Mutating a minibinder against an MmcQ/YjbR family protein

A tryptophan on a loop between strands marks this site on an MmcQ/YjbR family DNA-binding protein from Acidobacteriota. Around it lie charged side chains, a leucine, a second tryptophan and two helical tyrosines. All structures and binding outcomes here are computed predictions, not experimental measurements.

Target sequence: MDLDAIRAFCLSFPRATENLRWGEELCFKVGGKLFAVVGLGSVPQRITFKCSPETFAELTEREGIAPAAYAGRYKWATLEDLDVLSDAKLREAISNSYRMVAAKAKPANRRAKSRKQRPRTAKWTPVI

Starting binder: SDEYIKYIVYLLKYLQQLLDDDEFKDIVREIFKDLSSDKRKKLIKIAYKYKDDDDDDEFFEEVKKVLENN

The 70-residue binder met the target mainly through its first two helices. Each variant was compared with the parent sequence, the best design up to that point. All mutations were in the binder.

1. Tyr10Ile + Gln17Leu + Leu18Ala, in the first helix, was predicted to be advantageous and became the parent sequence. Ile10 still touched target Trp22 but lost the tyrosine's hydrogen bond to target Glu25. Leu17 gave up a hydrogen bond to target Lys29 while keeping the backbone pairing with target Leu34. Ala18 left that leucine but stayed against target Trp76. Smaller or less polar side chains may have fitted better, though no single mutation could be credited.

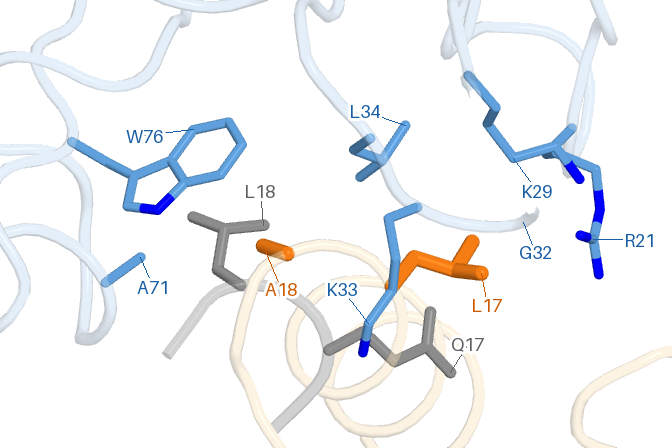
Gln17Leu and Leu18Ala near target Lys29, Leu34 and Trp76, with old side chains gray, new ones orange and target residues blue. Throughout, dashed lines are the polar contacts of just the one model drawn; some don't hold up in repeat predictions, and the text doesn't count them.

2. Asp52Val came out behind in the prediction. Neither residue at this loop position made lasting contact with the target, so the contacts did not explain the loss.

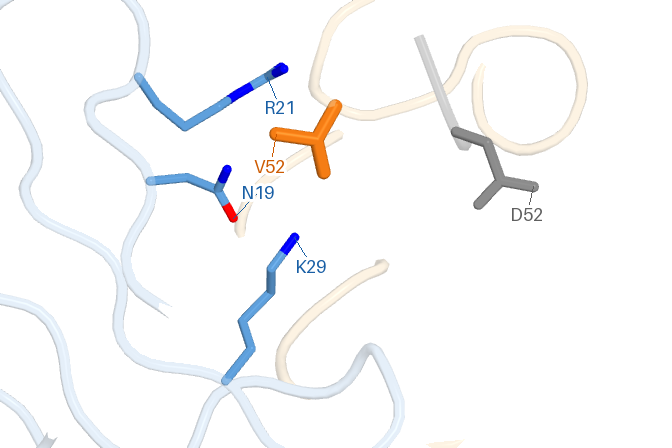
Asp52Val near target Asn19, Arg21 and Lys29, with the old binder overlaid on the new pose.

3. Leu19Asn + Glu23Lys + Asp53Gly was predicted to be severely damaging. The variant could not be placed reliably on the target. In the parent sequence, loop residue Leu19 had hydrogen-bonded through its backbone to target Lys33 and, like Glu23 in the second helix, rested against target Tyr74. Loop residue Asp53 had grazed target Arg21. Lost nonpolar contact or added positive charge near basic residues could have been responsible.

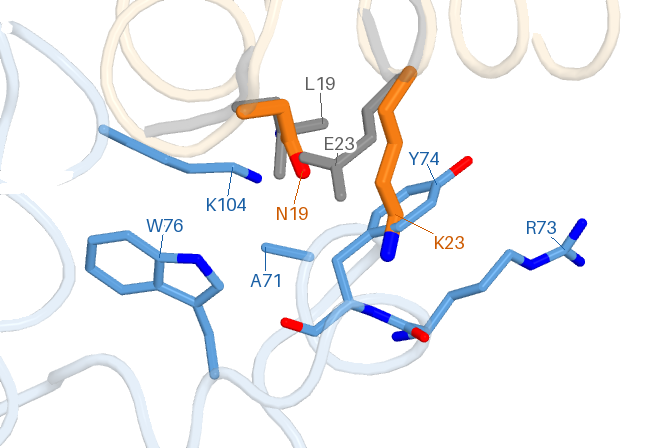
Leu19Asn and Glu23Lys near target Arg73, Tyr74 and Trp76, with the variant overlaid on the earlier pose.

4. With Asp20Pro, predicted binding was weaker. Asp20, in the loop after the first helix, had formed a salt bridge with target Lys104. Proline made no steady contact, and the binder shifted. Either the missing charge or proline's constrained backbone may have mattered.

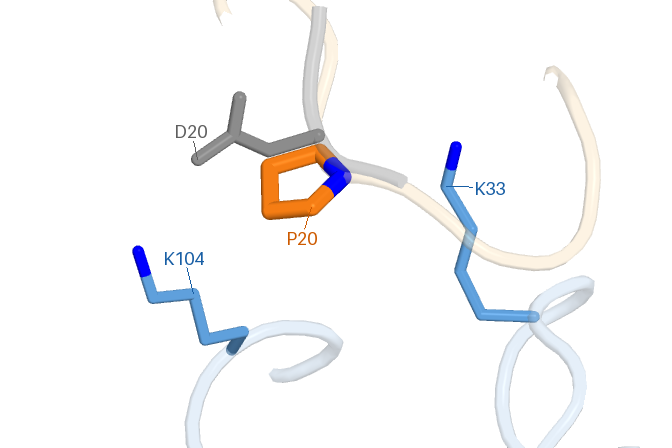
Asp20Pro beside target Lys33 and Lys104.

5. Tyr14Leu came out ahead in the prediction and was carried forward. The tyrosine, in the first helix, had leaned on target Leu34, whereas leucine met target Trp22 and Glu25 as the binder repositioned. Removing the bulky ring probably let the helix settle differently against the site.

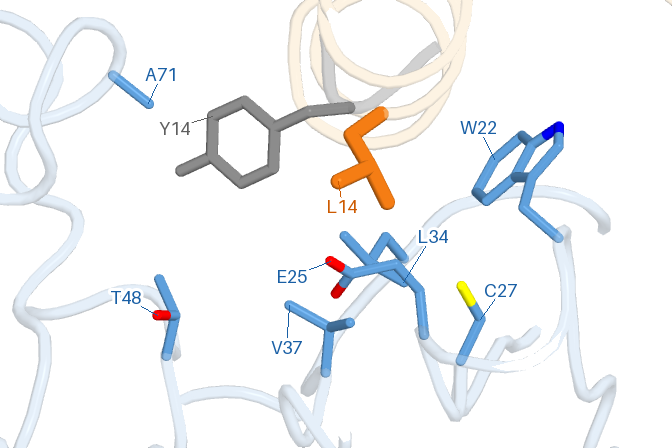
Tyr14Leu among target Trp22, Glu25, Leu34 and Val37.

6. Asp20Glu was predicted to be tolerated, without a gain, and was not kept. By now Asp20 only brushed target Lys33. Glutamate brushed both that residue and target Lys104, and the pose moved. Lengthening the acid seemed to add little to such loose contacts.

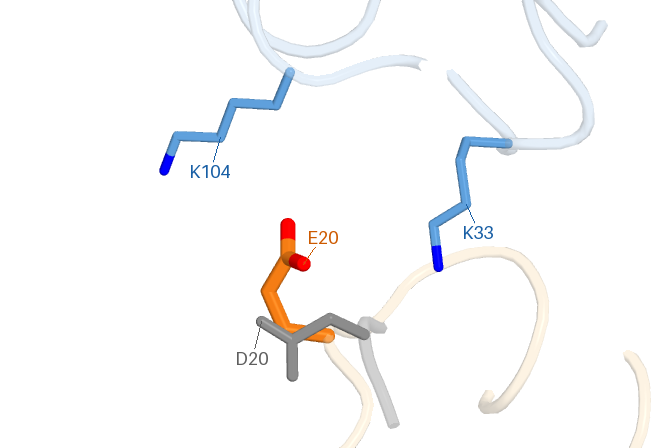
Asp20Glu beside target Lys33 and Lys104.

7. Lys13Tyr strengthened predicted binding and entered the parent sequence. The lysine, in the first helix, had touched target Trp22 but held its positive charge near target Arg21. Tyrosine lay against both, plausibly replacing repulsion with a ring suited to flat arginine and tryptophan side chains. Binder Val9 also gained contact with target Trp22, while binder Leu14 lost it.

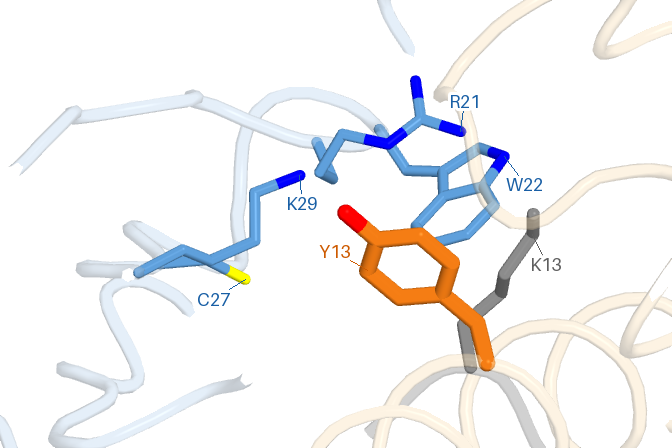
Lys13Tyr near target Arg21 and Trp22, with the old binder overlaid on the new pose.

8. Glu30Met left predicted binding about the same and was set aside. Glutamate in the second helix had skimmed target Arg73, and methionine skimmed both that residue and target Tyr70. The position appeared too peripheral for either charge or a nonpolar chain to count for much.

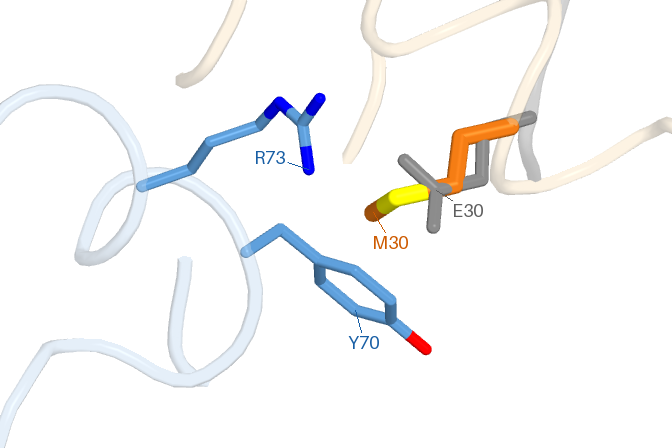
Glu30Met beside target Tyr70 and Arg73.

9. Tyr13Ala was predicted to be damaging. Alanine still reached target Trp22 but no longer touched target Arg21, and binder Asp53 lost a salt bridge with target Lys29. Since alanine is also uncharged, this suggested that the tyrosine ring contributed more than relief from repulsion.

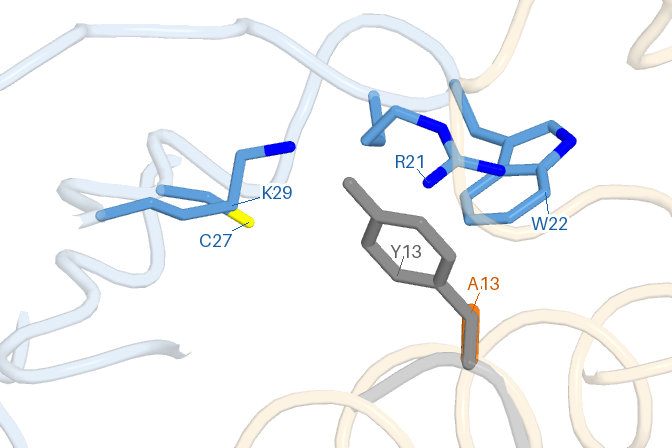
Tyr13Ala near target Arg21, Trp22 and Lys29.

10. Tyr13Trp fell behind the parent sequence in the prediction. The larger ring kept contact with target Arg21 but exchanged target Trp22 for Cys27. The salt bridge from binder Lys6 to target Glu24 also disappeared. Of the residues tried here, only tyrosine lay against both target Arg21 and Trp22, which may explain its advantage.

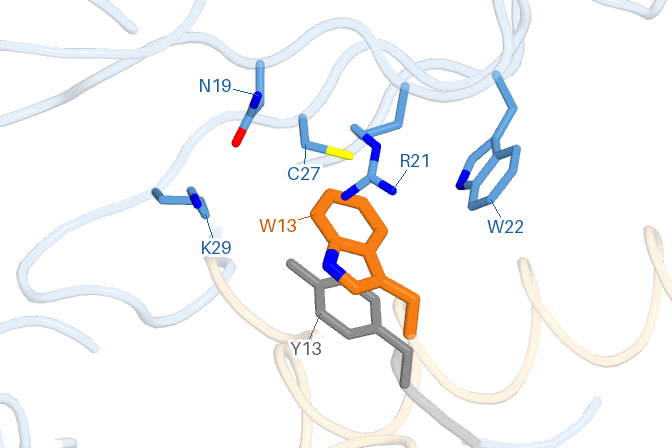
Tyr13Trp among target Arg21, Trp22 and Cys27.

11. Predicted binding weakened with Leu17Tyr. Tyrosine preserved leucine's contact with target Lys29 and its backbone pairing with target Leu34, and additionally reached target Gly32. However, binder Asp53 lost its salt bridge with target Arg21. The ring may have been too bulky to leave the neighboring interactions intact.

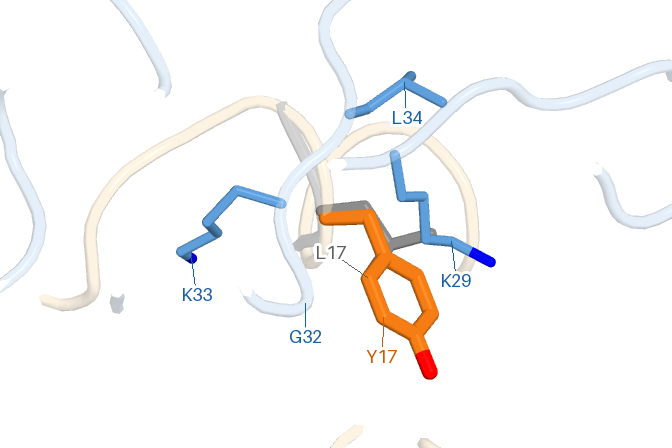
Leu17Tyr beside target Lys29, Gly32 and Leu34.

12. Glu3Leu was neutral in the prediction and was not retained. Glutamate, near the start of the first helix, had no regular partner, while leucine reached target Trp124. That tryptophan lies near the end of the target chain, outside the main site, and the added nonpolar contact apparently offered little.

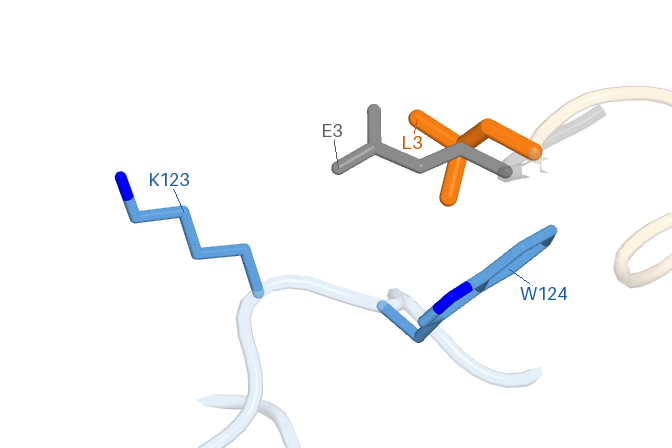
Glu3Leu near target Lys123 and Trp124.

13. Glu3Arg + Ala18Gln + Lys51Arg gave weaker predicted binding. Position 3 remained out of contact. Gln18 touched target Leu34 as well as Trp76, bringing a polar amide against nonpolar neighbors. In a binder loop, Lys51 had sat near the like charge of target Lys106, whereas Arg51 grazed target Arg21, Lys29 and Gly32. Binder Asp53 lost its salt bridge to target Arg21. Crowding or repulsion were both plausible, and the mutations' effects could not be separated.

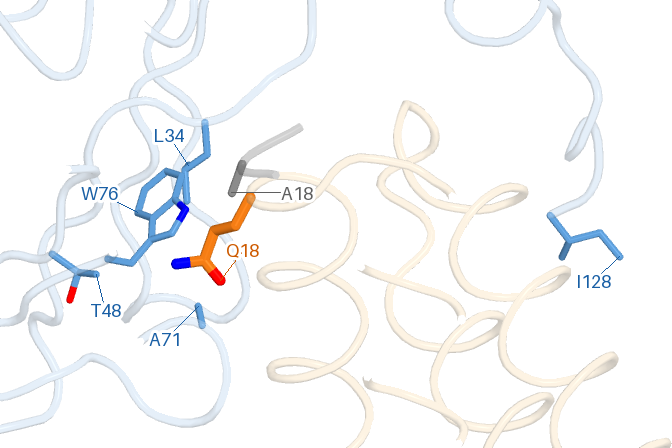
Ala18Gln near target Leu34 and Trp76.

14. Ala18Val came out far behind in the prediction. Valine added contact with target Leu34 to alanine's contact with target Trp76, but binder Leu14 came away from target Glu25. There was probably little spare room at position 18, and valine, which branches next to the backbone, also suits a helix less well than alanine.

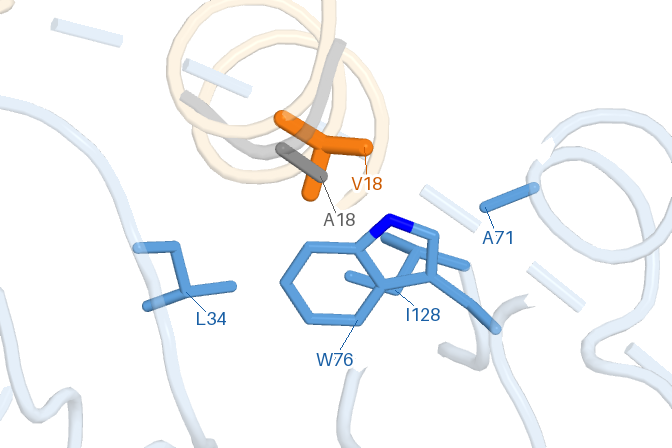
Ala18Val beside target Leu34 and Trp76.

15. The prediction for Leu14Ile was damaging. Leucine had rested against target Glu25, but isoleucine only grazed target Glu25, Cys27, Leu34 and Val37, and the pose changed. The two side chains are the same size, so the loss pointed to shape, with isoleucine's earlier branch perhaps preventing a close fit.

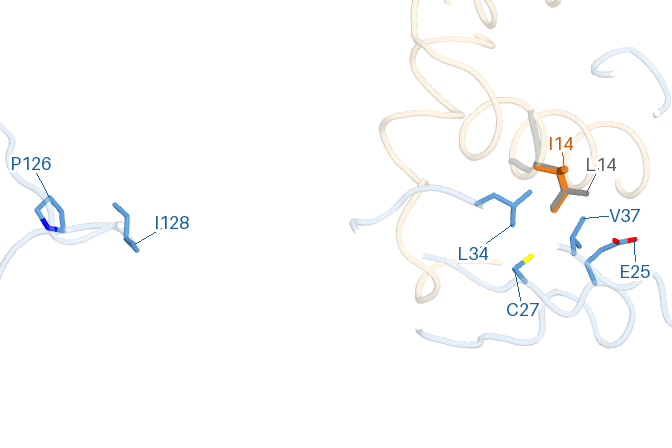
Leu14Ile among target Glu25, Cys27, Leu34 and Val37.

16. Asp57Ser made essentially no difference to predicted binding and was not adopted. Neither side chain at this fourth-helix position engaged the target consistently, so the negative charge seemed dispensable.

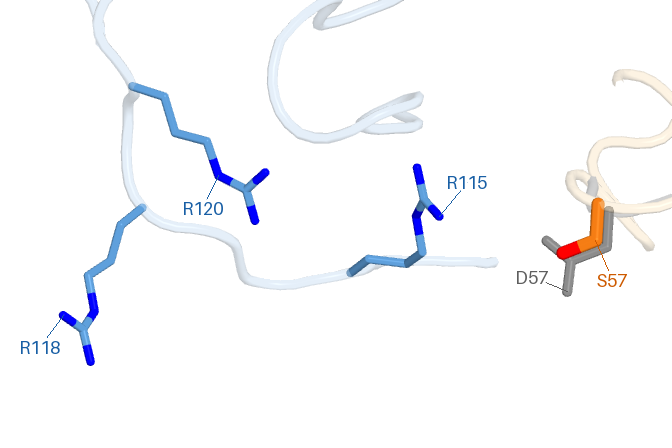
Asp57Ser with target Arg115, Arg118 and Arg120.

17. Asp57Phe was predicted to be tolerated, and the parent sequence stood. Like aspartate, the aromatic ring found no steady partner. Extra hydrophobic surface presumably could not help without something to cover.

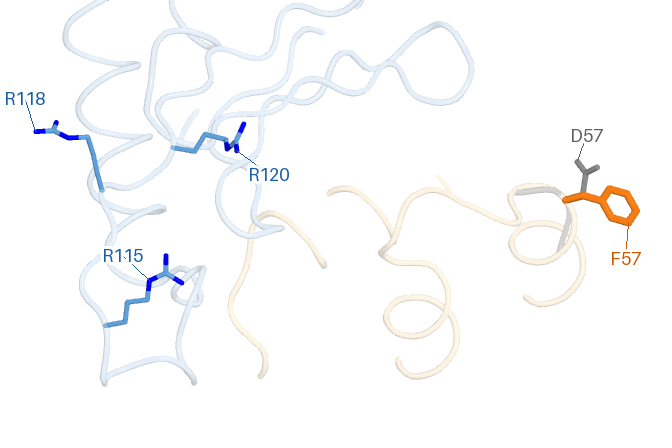
Asp57Phe with target Arg115, Arg118 and Arg120.

18. Gln16Phe lowered predicted binding. Both residues, late in the first helix, hydrogen-bonded through the backbone to target Lys33, and the ring gained no contact of its own. Binder Asp53 traded its salt bridge with target Arg21 for a backbone hydrogen bond, though the local contacts did not show why.

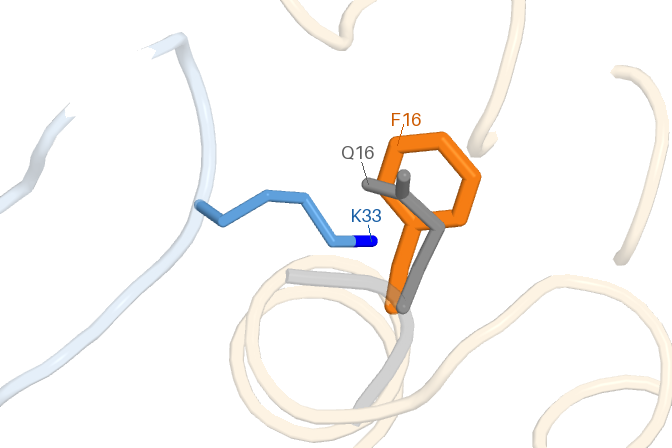
Gln16Phe beside target Lys33.

The best design was variant 7, carrying Tyr10Ile + Lys13Tyr + Tyr14Leu + Gln17Leu + Leu18Ala. It came out far ahead of the starting binder in the prediction, with a confidently modelled interface.

Final binder: SDEYIKYIVILLYLLQLALDDDEFKDIVREIFKDLSSDKRKKLIKIAYKYKDDDDDDEFFEEVKKVLENN

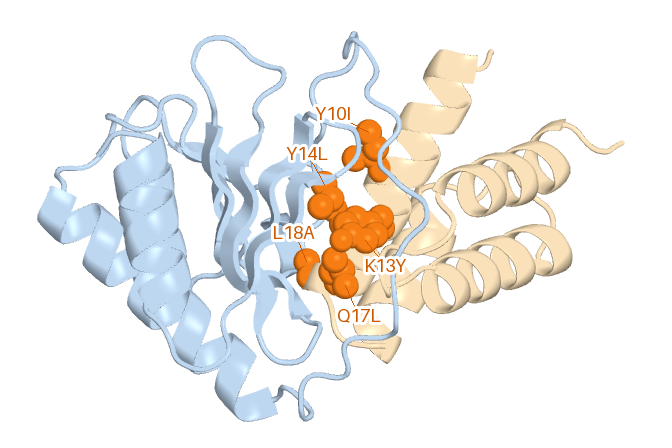
The final complex, with the target pale blue, the binder pale orange and side chains that differ from the start as orange spheres.

For this target, the predictions favor a closely fitted, largely nonpolar face on the binder's first helix. They prefer tyrosine at position 13, spanning target Arg21 and Trp22, and leucine at 14, against target Glu25. Leucine suits position 17, beside target Lys29, and alanine suits 18, against target Trp76. Ile10, which joins binder Val9 and Phe59 around target Trp22, was tested only in combination.

The modelled interface also rests on backbone hydrogen bonds from binder positions 16, 17 and 19 to target Lys33 and Leu34. Binder Leu11, Leu15, Ile27 and Ile31 cover target Tyr70, while binder Leu19 and Glu23 meet target Tyr74. Binder Asp53 and Asp56 supply acidic partners for target Arg21, and binder Lys6 pairs with target Glu24.

The predictions disfavor lysine, alanine or tryptophan at binder position 13, aromatic rings at 14, 16 and 17, proline at 20, valine at 52 and the combined replacement of Leu19, Glu23 and Asp53. Branching next to the backbone is unfavorable at 14 and especially at 18. Added hydrophobicity at the peripheral positions 3, 30 and 57 brings no predicted gain.